Client: How does a nanobody grip a helical surface where greasy leucines lie among acidic and basic side chains? It has to cover hydrocarbon without leaving buried charges unpaired. My target is a RelE/StbE family type II toxin-antitoxin mRNA interferase toxin from Gammaproteobacteria.

The target sequence is MRVRWLALALRDLEGITDYIAQDSPGAALRMADRIELCVQGLERHPEQGRAGRVSSTRELVVTSTPYLVVYRLNTQSVDILRVLHGAQQWPPGGS

The starting nanobody, numbered sequentially rather than by an antibody scheme, is DVQLVESGGGLVQPGGSLRLSCAASESFSNSFNMAWYRQGPGEQRELVAVILYGDRKFYADSVKGRFTISRDNAKNMVYLLMSNLRPEDTAVYYCNRSESGPWGQGTQVTVSS

Co-folded model of the target and the binder:
Amino acid sequence: MRVRWLALALRDLEGITDYIAQDSPGAALRMADRIELCVQGLERHPEQGRAGRVSSTRELVVTSTPYLVVYRLNTQSVDILRVLHGAQQWPPGGS
Amino acid sequence: DVQLVESGGGLVQPGGSLRLSCAASESFSNSFNMAWYRQGPGEQRELVAVILYGDRKFYADSVKGRFTISRDNAKNMVYLLMSNLRPEDTAVYYCNRSESGPWGQGTQVTVSS
Repeated sequence: MRVRWLALALRDLEGITDYIAQDSPGAALRMADRIELCVQGLERHPEQGRAGRVSSTRELVVTSTPYLVVYRLNTQSVDILRVLHGAQQWPPGGS
Repeated sequence: DVQLVESGGGLVQPGGSLRLSCAASESFSNSFNMAWYRQGPGEQRELVAVILYGDRKFYADSVKGRFTISRDNAKNMVYLLMSNLRPEDTAVYYCNRSESGPWGQGTQVTVSS
């Protein structure tokens, strides 16, 4: 299955890595790498995440980080919708 | 697996410039990050520069204002332009997608009179 990063997920990733890079470029690289490798694992195992809080989505915890990936399965792709800190409210503005 | 090959190193006088190249054996599918590292004699490998998604660039303090990382995704190339080189920049330079390897052979940069 093809993994596809949607615009909001890319903006989420950029914000996370920019925040970390202010203190440590090396830590930003490590975090970006970990999130990307976790997401890449969905290519082979698209159903490994749990049923998401938003209907028709799934959620995958990025191992050893406070982040989770919100994604959706289509016929031929895995669409990465968001990358969120586990403390963030999701969905926004309540359920 | 992607193979990474560093080139462009050499002997240069202080104040000189070099451009290092990093060639990938195939496209970096779903990868947004590349970095340059260096390892001087008897030293630990250290991060020099990072390029992240959206061409976001970050540098070690020791090289800020002197080094520039860039990439050409169409050619699967990453570059490190080094200016105003100093003897302490002498090292083997490596490119990598992550800190954990695998590492290439690197390219030697020697800054000496």

Consultant: Every structure and binding effect here is computed, not measured. The nanobody starts with Phe32 and Tyr53 against the target's Leu10, Val50 against its Leu29 and Phe58 against its Pro25. Binder Arg56 pairs with target Glu14 and Asp18, and binder Glu99 with target Arg30. Each candidate is compared with the parent, the best design so far.

Client: What does p.Val50Met do in CDR2?

Consultant: Predicted binding is much weaker. Valine rests on the target's Leu29, whereas the longer methionine meets Pro25 instead. Binder Arg97 gains salt bridges to target Asp33 and Glu36, but binder Asn33 loses its hydrogen bond to that glutamate, suggesting an unfavorable shift across the interface. Val50 stays.

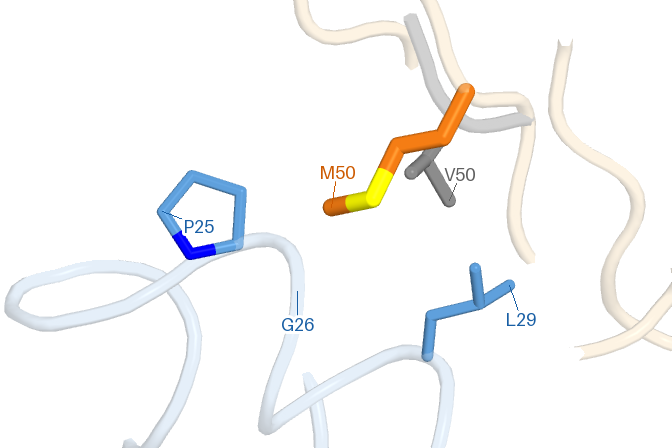
The p.Val50Met replacement near target Pro25 and Leu29, with the old side chain gray, the new one orange and target residues blue. Only one of the repeated predictions is pictured each time, with dashes for its possible hydrogen bonds; the discussion ignores those that don't recur across predictions.

Client: And p.Phe58Ala, also in CDR2?

Consultant: It is expected to enhance affinity, and becomes the parent. The ring touches target Ala21 and Pro25, while alanine keeps only Pro25. Lost contact does not explain a gain, though a smaller group may let the nanobody settle more comfortably.

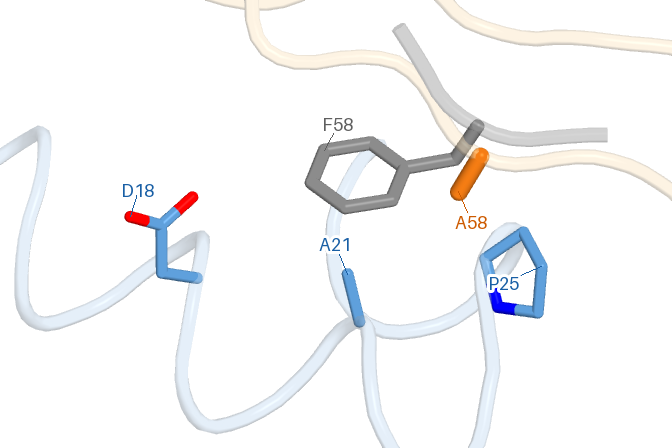
The p.Phe58Ala replacement beside target Ala21 and Pro25.

Client: Suppose we combine p.Ser31His, p.Arg56Gln and p.Ala58Met.

Consultant: That candidate comes out far behind in the prediction. Histidine loses the serine's hydrogen bond to target Glu36. Glutamine trades salt bridges with target Glu14 and Asp18 for hydrogen bonds to Thr17 and Asp18, and methionine moves from target Pro25 to Ala21 and Ala28. Losing the charge pairing could matter, but no replacement is isolated.

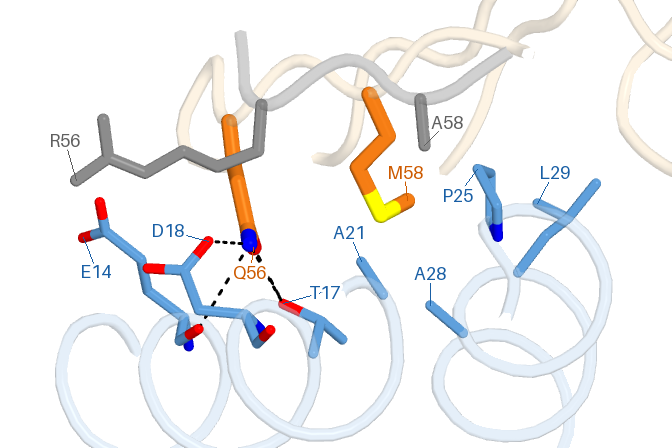
The p.Arg56Gln and p.Ala58Met replacements with target Glu14, Asp18, Ala21 and Pro25.

Client: What about p.Gly54His alone?

Consultant: It is expected to reduce affinity sharply. This CDR2 glycine only grazes target Glu14, and with histidine the nanobody cannot be placed reliably. A side chain may be hard to accommodate among these particular neighbors, but no contacts confirm that.

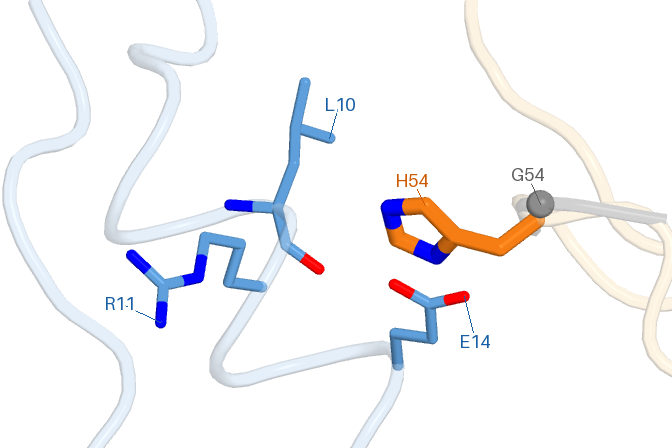
The p.Gly54His variant laid onto the parent's pose, near target Leu10, Arg11 and Glu14.

Client: How do p.Ser31Arg, p.Gly54Asn and p.Ala58Thr fare together?

Consultant: Predicted binding is far weaker. In the parent, these positions hydrogen-bond to target Glu36, brush Glu14 and touch Pro25, respectively. The candidate's placement is too uncertain to show which replacement is responsible.

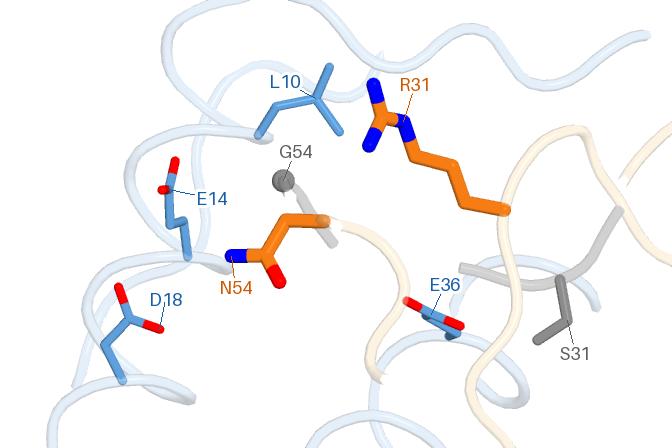
The p.Ser31Arg and p.Gly54Asn replacements with target Leu10, Glu14 and Glu36.

Client: Consider p.Ala35Thr in CDR1.

Consultant: It falls far behind in the prediction, with no dependable binding arrangement. Alanine lies just within reach of target Leu29. Threonine's branch may crowd that spot or disturb the nanobody's own packing.

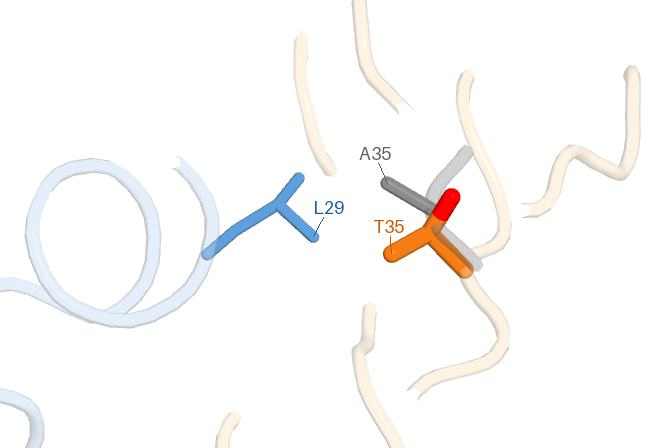
The p.Ala35Thr replacement near target Leu29.

Client: What happens with p.Phe32Ala, p.Tyr53Arg and p.Tyr59Trp?

Consultant: The combination is expected to reduce affinity. Phe32, in CDR1, covers target Trp5, Leu10 and Leu13, and its backbone hydrogen-bonds to Glu36; alanine holds none of these steadily. Arg53 keeps the contact with target Leu10 and adds a salt bridge to Glu36, while position 59 stays marginal near target Pro25. Uncovering the hydrophobic patch plausibly outweighs the new charge pair.

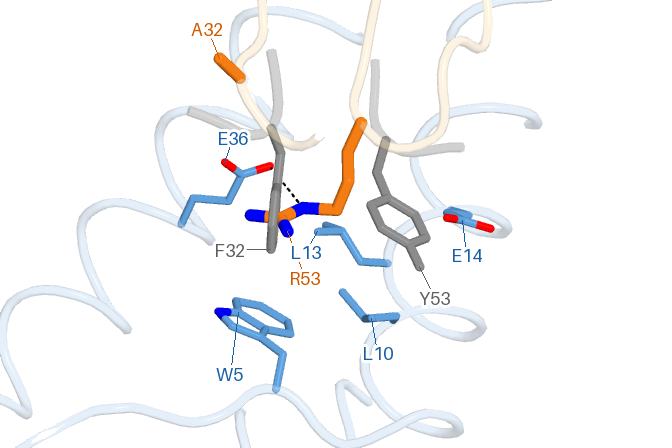
The p.Phe32Ala and p.Tyr53Arg replacements with target Trp5, Leu10, Leu13 and Glu36.

Client: And p.Phe32Leu, p.Tyr53Val and p.Gly54His as a set?

Consultant: Predicted binding is stronger, and all three pass into the parent. Leu32 keeps the phenylalanine's contacts except target Leu13. Val53 picks up that leucine and Glu14, besides the Leu10 that tyrosine touches. His54 lies against target Leu10 and hydrogen-bonds to Glu14. Since this histidine does badly alone, its smaller neighbors may make room for it, but the credit belongs to the set.

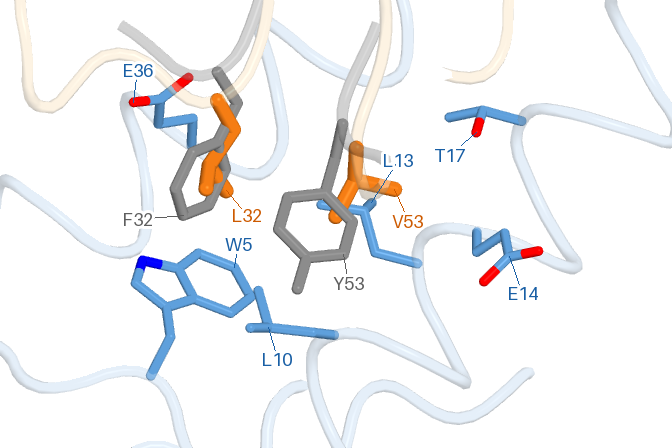
The p.Phe32Leu and p.Tyr53Val replacements with target Trp5, Leu10, Leu13 and Glu14.

Client: On that parent, what does p.Ala35Ile do?

Consultant: Predicted binding drops steeply. Alanine's faint contact with target Leu29 gives way to an unresolved placement. Both polar threonine and nonpolar isoleucine lose here, so branched bulk is a likelier cause than polarity.

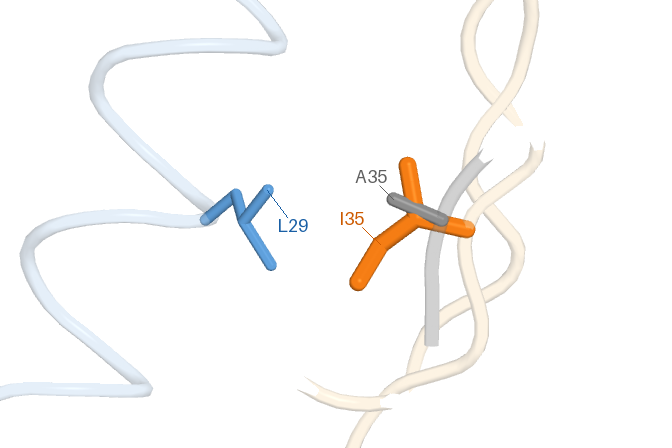
The p.Ala35Ile replacement near target Leu29.

Client: Take p.Leu32Phe, p.His54Gly and p.Glu99Arg together.

Consultant: They come out behind in the prediction. Phenylalanine regains target Leu13 but lacks the backbone bond to Glu36. Glycine gives up the hydrogen bond to target Glu14, and both it and binder Val53 lose target Leu10. In CDR3, arginine turns a salt bridge with target Arg30 into a meeting of like charges. Any of these could contribute.

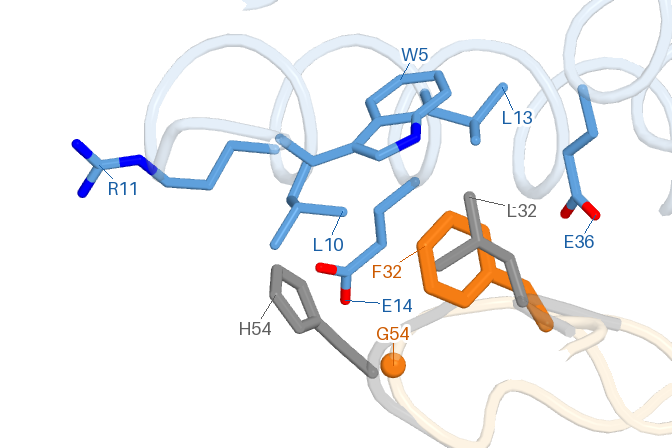
The p.Leu32Phe and p.His54Gly replacements with target Leu10, Leu13, Glu14 and Glu36.

Client: What of p.Arg97Pro in CDR3?

Consultant: It is expected to reduce affinity. In this parent, Arg97 forms salt bridges with target Asp33 and Glu36, whereas proline only skims Leu29 and Asp33. That acidic pair probably needs a long, positive partner.

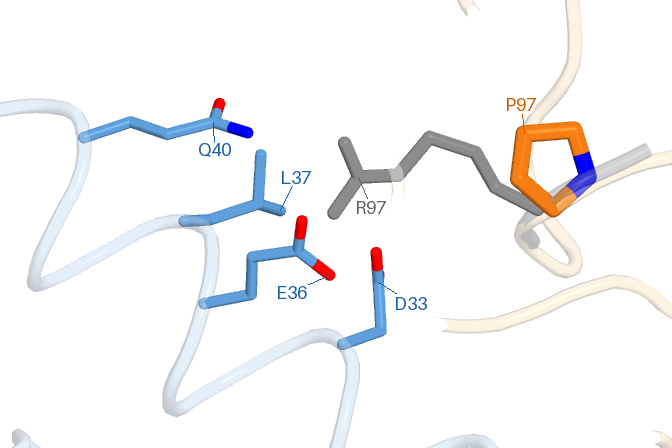
The p.Arg97Pro replacement beside target Asp33 and Glu36.

Client: How does p.Leu32His compare?

Consultant: Predicted binding is much weaker. Leucine sits against target Trp5, Leu10 and Glu36, but histidine finds no lasting contact. Binder Val53 also loses its hold, although binder Asn33 gains a hydrogen bond to target Asp33. A polar ring seems poorly suited to this greasy patch.

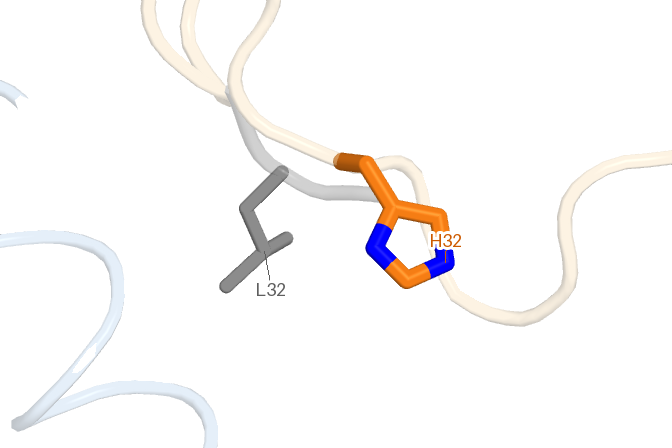
The p.Leu32His replacement, with the parent laid onto the new pose and no target residue close enough to draw.

Client: What about p.Ser31Ile, p.Leu52Pro and p.His54Arg?

Consultant: This candidate lands far behind in the prediction, without a trustworthy orientation. In the parent, Ser31 is marginal near target Glu36, Leu52 covers target Leu29, and His54 bonds to target Glu14. Proline might distort CDR2, but the effects cannot be separated.

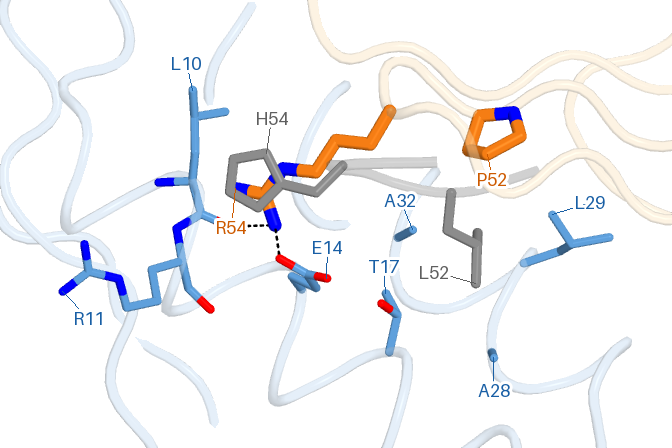
The p.Leu52Pro and p.His54Arg replacements with target Leu10, Glu14 and Leu29.

Client: And p.Arg56Thr by itself?

Consultant: It is expected to reduce affinity greatly. Arginine bridges target Glu14 and Asp18, which the short, neutral threonine scarcely reaches. Binder Leu32 and Val53 lose contacts too, so the arginine appears to steady the wider interface. That also fits the earlier loss involving glutamine here.

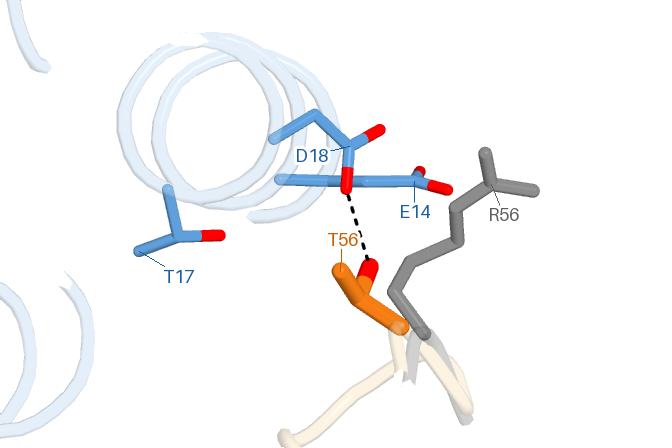
The p.Arg56Thr replacement with target Glu14, Thr17 and Asp18.

Client: What does p.Arg97Tyr give?

Consultant: Much weaker predicted binding, and no reliable model of the complex. Like proline, tyrosine lacks the charge to pair with target Asp33 and Glu36. Why it costs more than proline is unclear.

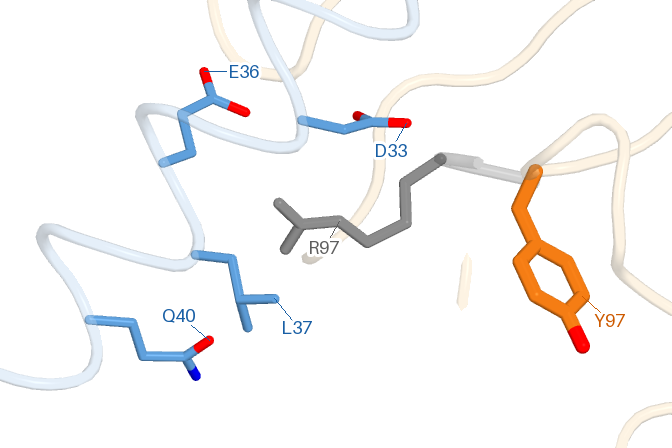
The p.Arg97Tyr replacement beside target Asp33 and Glu36.

Client: Where does p.Leu32Pro land?

Consultant: Far behind in the prediction, with its position on the target uncertain. Leucine offers a side chain to target Trp5 and Leu10 and a backbone hydrogen bond to Glu36. Proline is shorter and has no amide hydrogen, so it may compromise both.

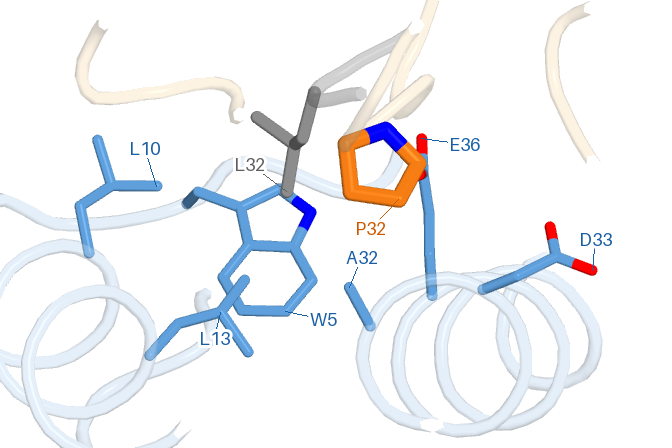
The p.Leu32Pro variant laid onto the parent's pose, near target Trp5, Leu10 and Glu36.

Client: How about p.Ser100Arg in CDR3?

Consultant: It is expected to enhance affinity, and joins the parent. Serine has no consistent partner, while arginine forms a salt bridge with target Asp33 and lies against Leu37. Binder Ser98 also comes against that aspartate. A charged tip on a hydrocarbon stem seems to suit the adjacent acid and leucine.

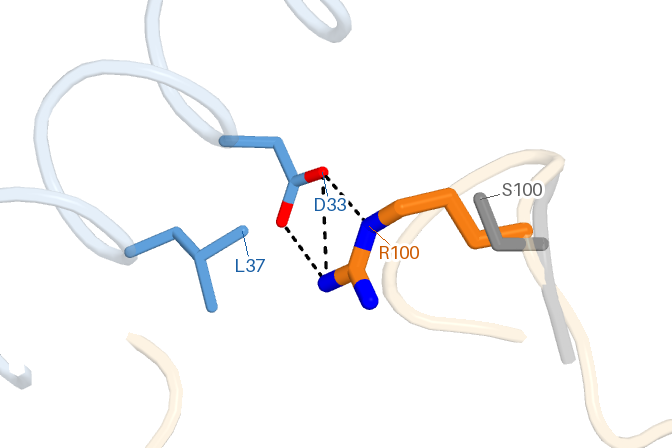
The p.Ser100Arg replacement with target Asp33 and Leu37.

Client: Suppose we make p.Asn30Gly, p.Leu32Tyr and p.Ser98Tyr.

Consultant: Predicted binding is far weaker, and no clear arrangement emerges. In the parent, binder Asn30 brushes target Glu36, Leu32 covers target Trp5 and Leu10, and Ser98 meets target Asp33. The tyrosines might crowd the interface, though no single replacement can be blamed.

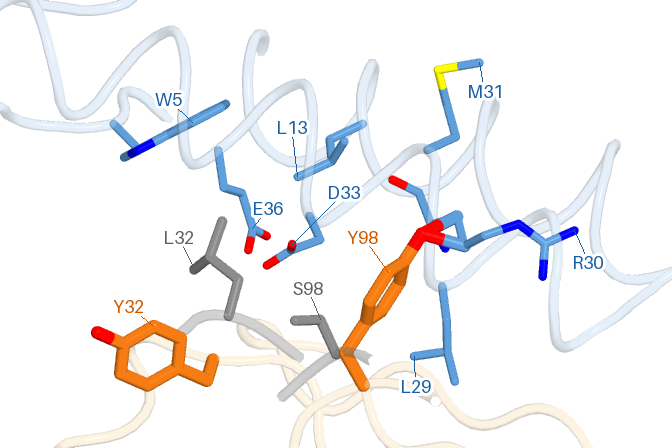
The p.Leu32Tyr and p.Ser98Tyr replacements with target Trp5, Asp33 and Glu36.

Client: And p.Arg100Phe?

Consultant: It comes out behind in the prediction. Phenylalanine loses the salt bridge to target Asp33 and does not even hold Leu37. Hydrophobic bulk alone apparently cannot replace arginine's charge and reach.

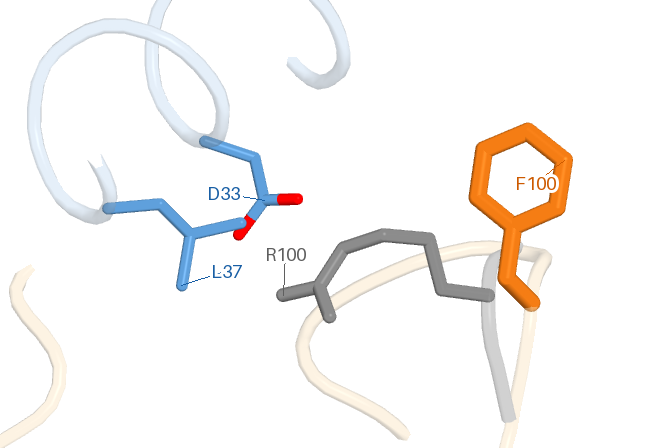
The p.Arg100Phe replacement near target Asp33 and Leu37.

Client: Which design is best overall?

Consultant: The one carrying p.Phe32Leu, p.Tyr53Val, p.Gly54His, p.Phe58Ala and p.Ser100Arg. Its predicted binding is far stronger than the starting nanobody's, and its interface is modelled with confidence.

Its sequence is DVQLVESGGGLVQPGGSLRLSCAASESFSNSLNMAWYRQGPGEQRELVAVILVHDRKAYADSVKGRFTISRDNAKNMVYLLMSNLRPEDTAVYYCNRSERGPWGQGTQVTVSS

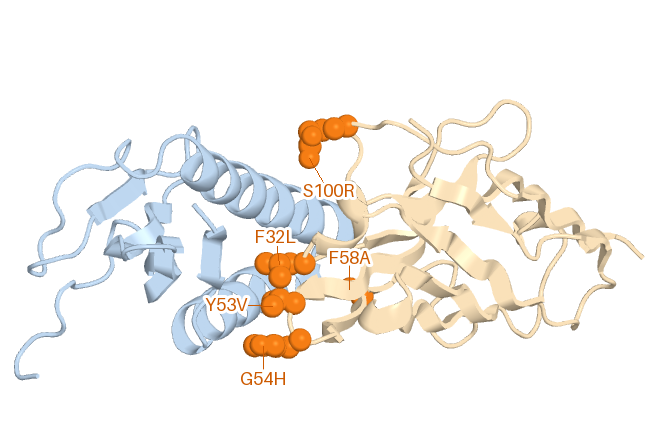
The whole final complex, with the target pale blue, the binder pale orange and side chains that differ from the start as orange spheres.

Client: So what does this target want from a binder?

Consultant: The predictions favor fitted hydrophobic contacts flanked by matching charges. Binder Leu32 and Val53 together cover target Trp5, Leu10 and Leu13, with the backbone at 32 bonding to target Glu36. His54 adds a hydrogen bond to target Glu14, but is favored only alongside those neighbors. Binder Val50 and Leu52 cover target Leu29, while framework Leu47 and a small Ala58 meet target Pro25.

For charge, they favor arginine at binder position 56 for target Glu14 and Asp18, at 97 for Asp33 and Glu36, and at 100 for Asp33. The Arg97 bridges are not among the final model's contacts, though both earlier replacements there weaken predicted binding. Binder Glu99 complements target Arg30.

They disfavor branched residues at binder position 35, methionine at 50, histidine or proline at 32, and neutral substitutes for those arginines. A positive charge facing target Arg30 also looks unwise, although it appears only in combination.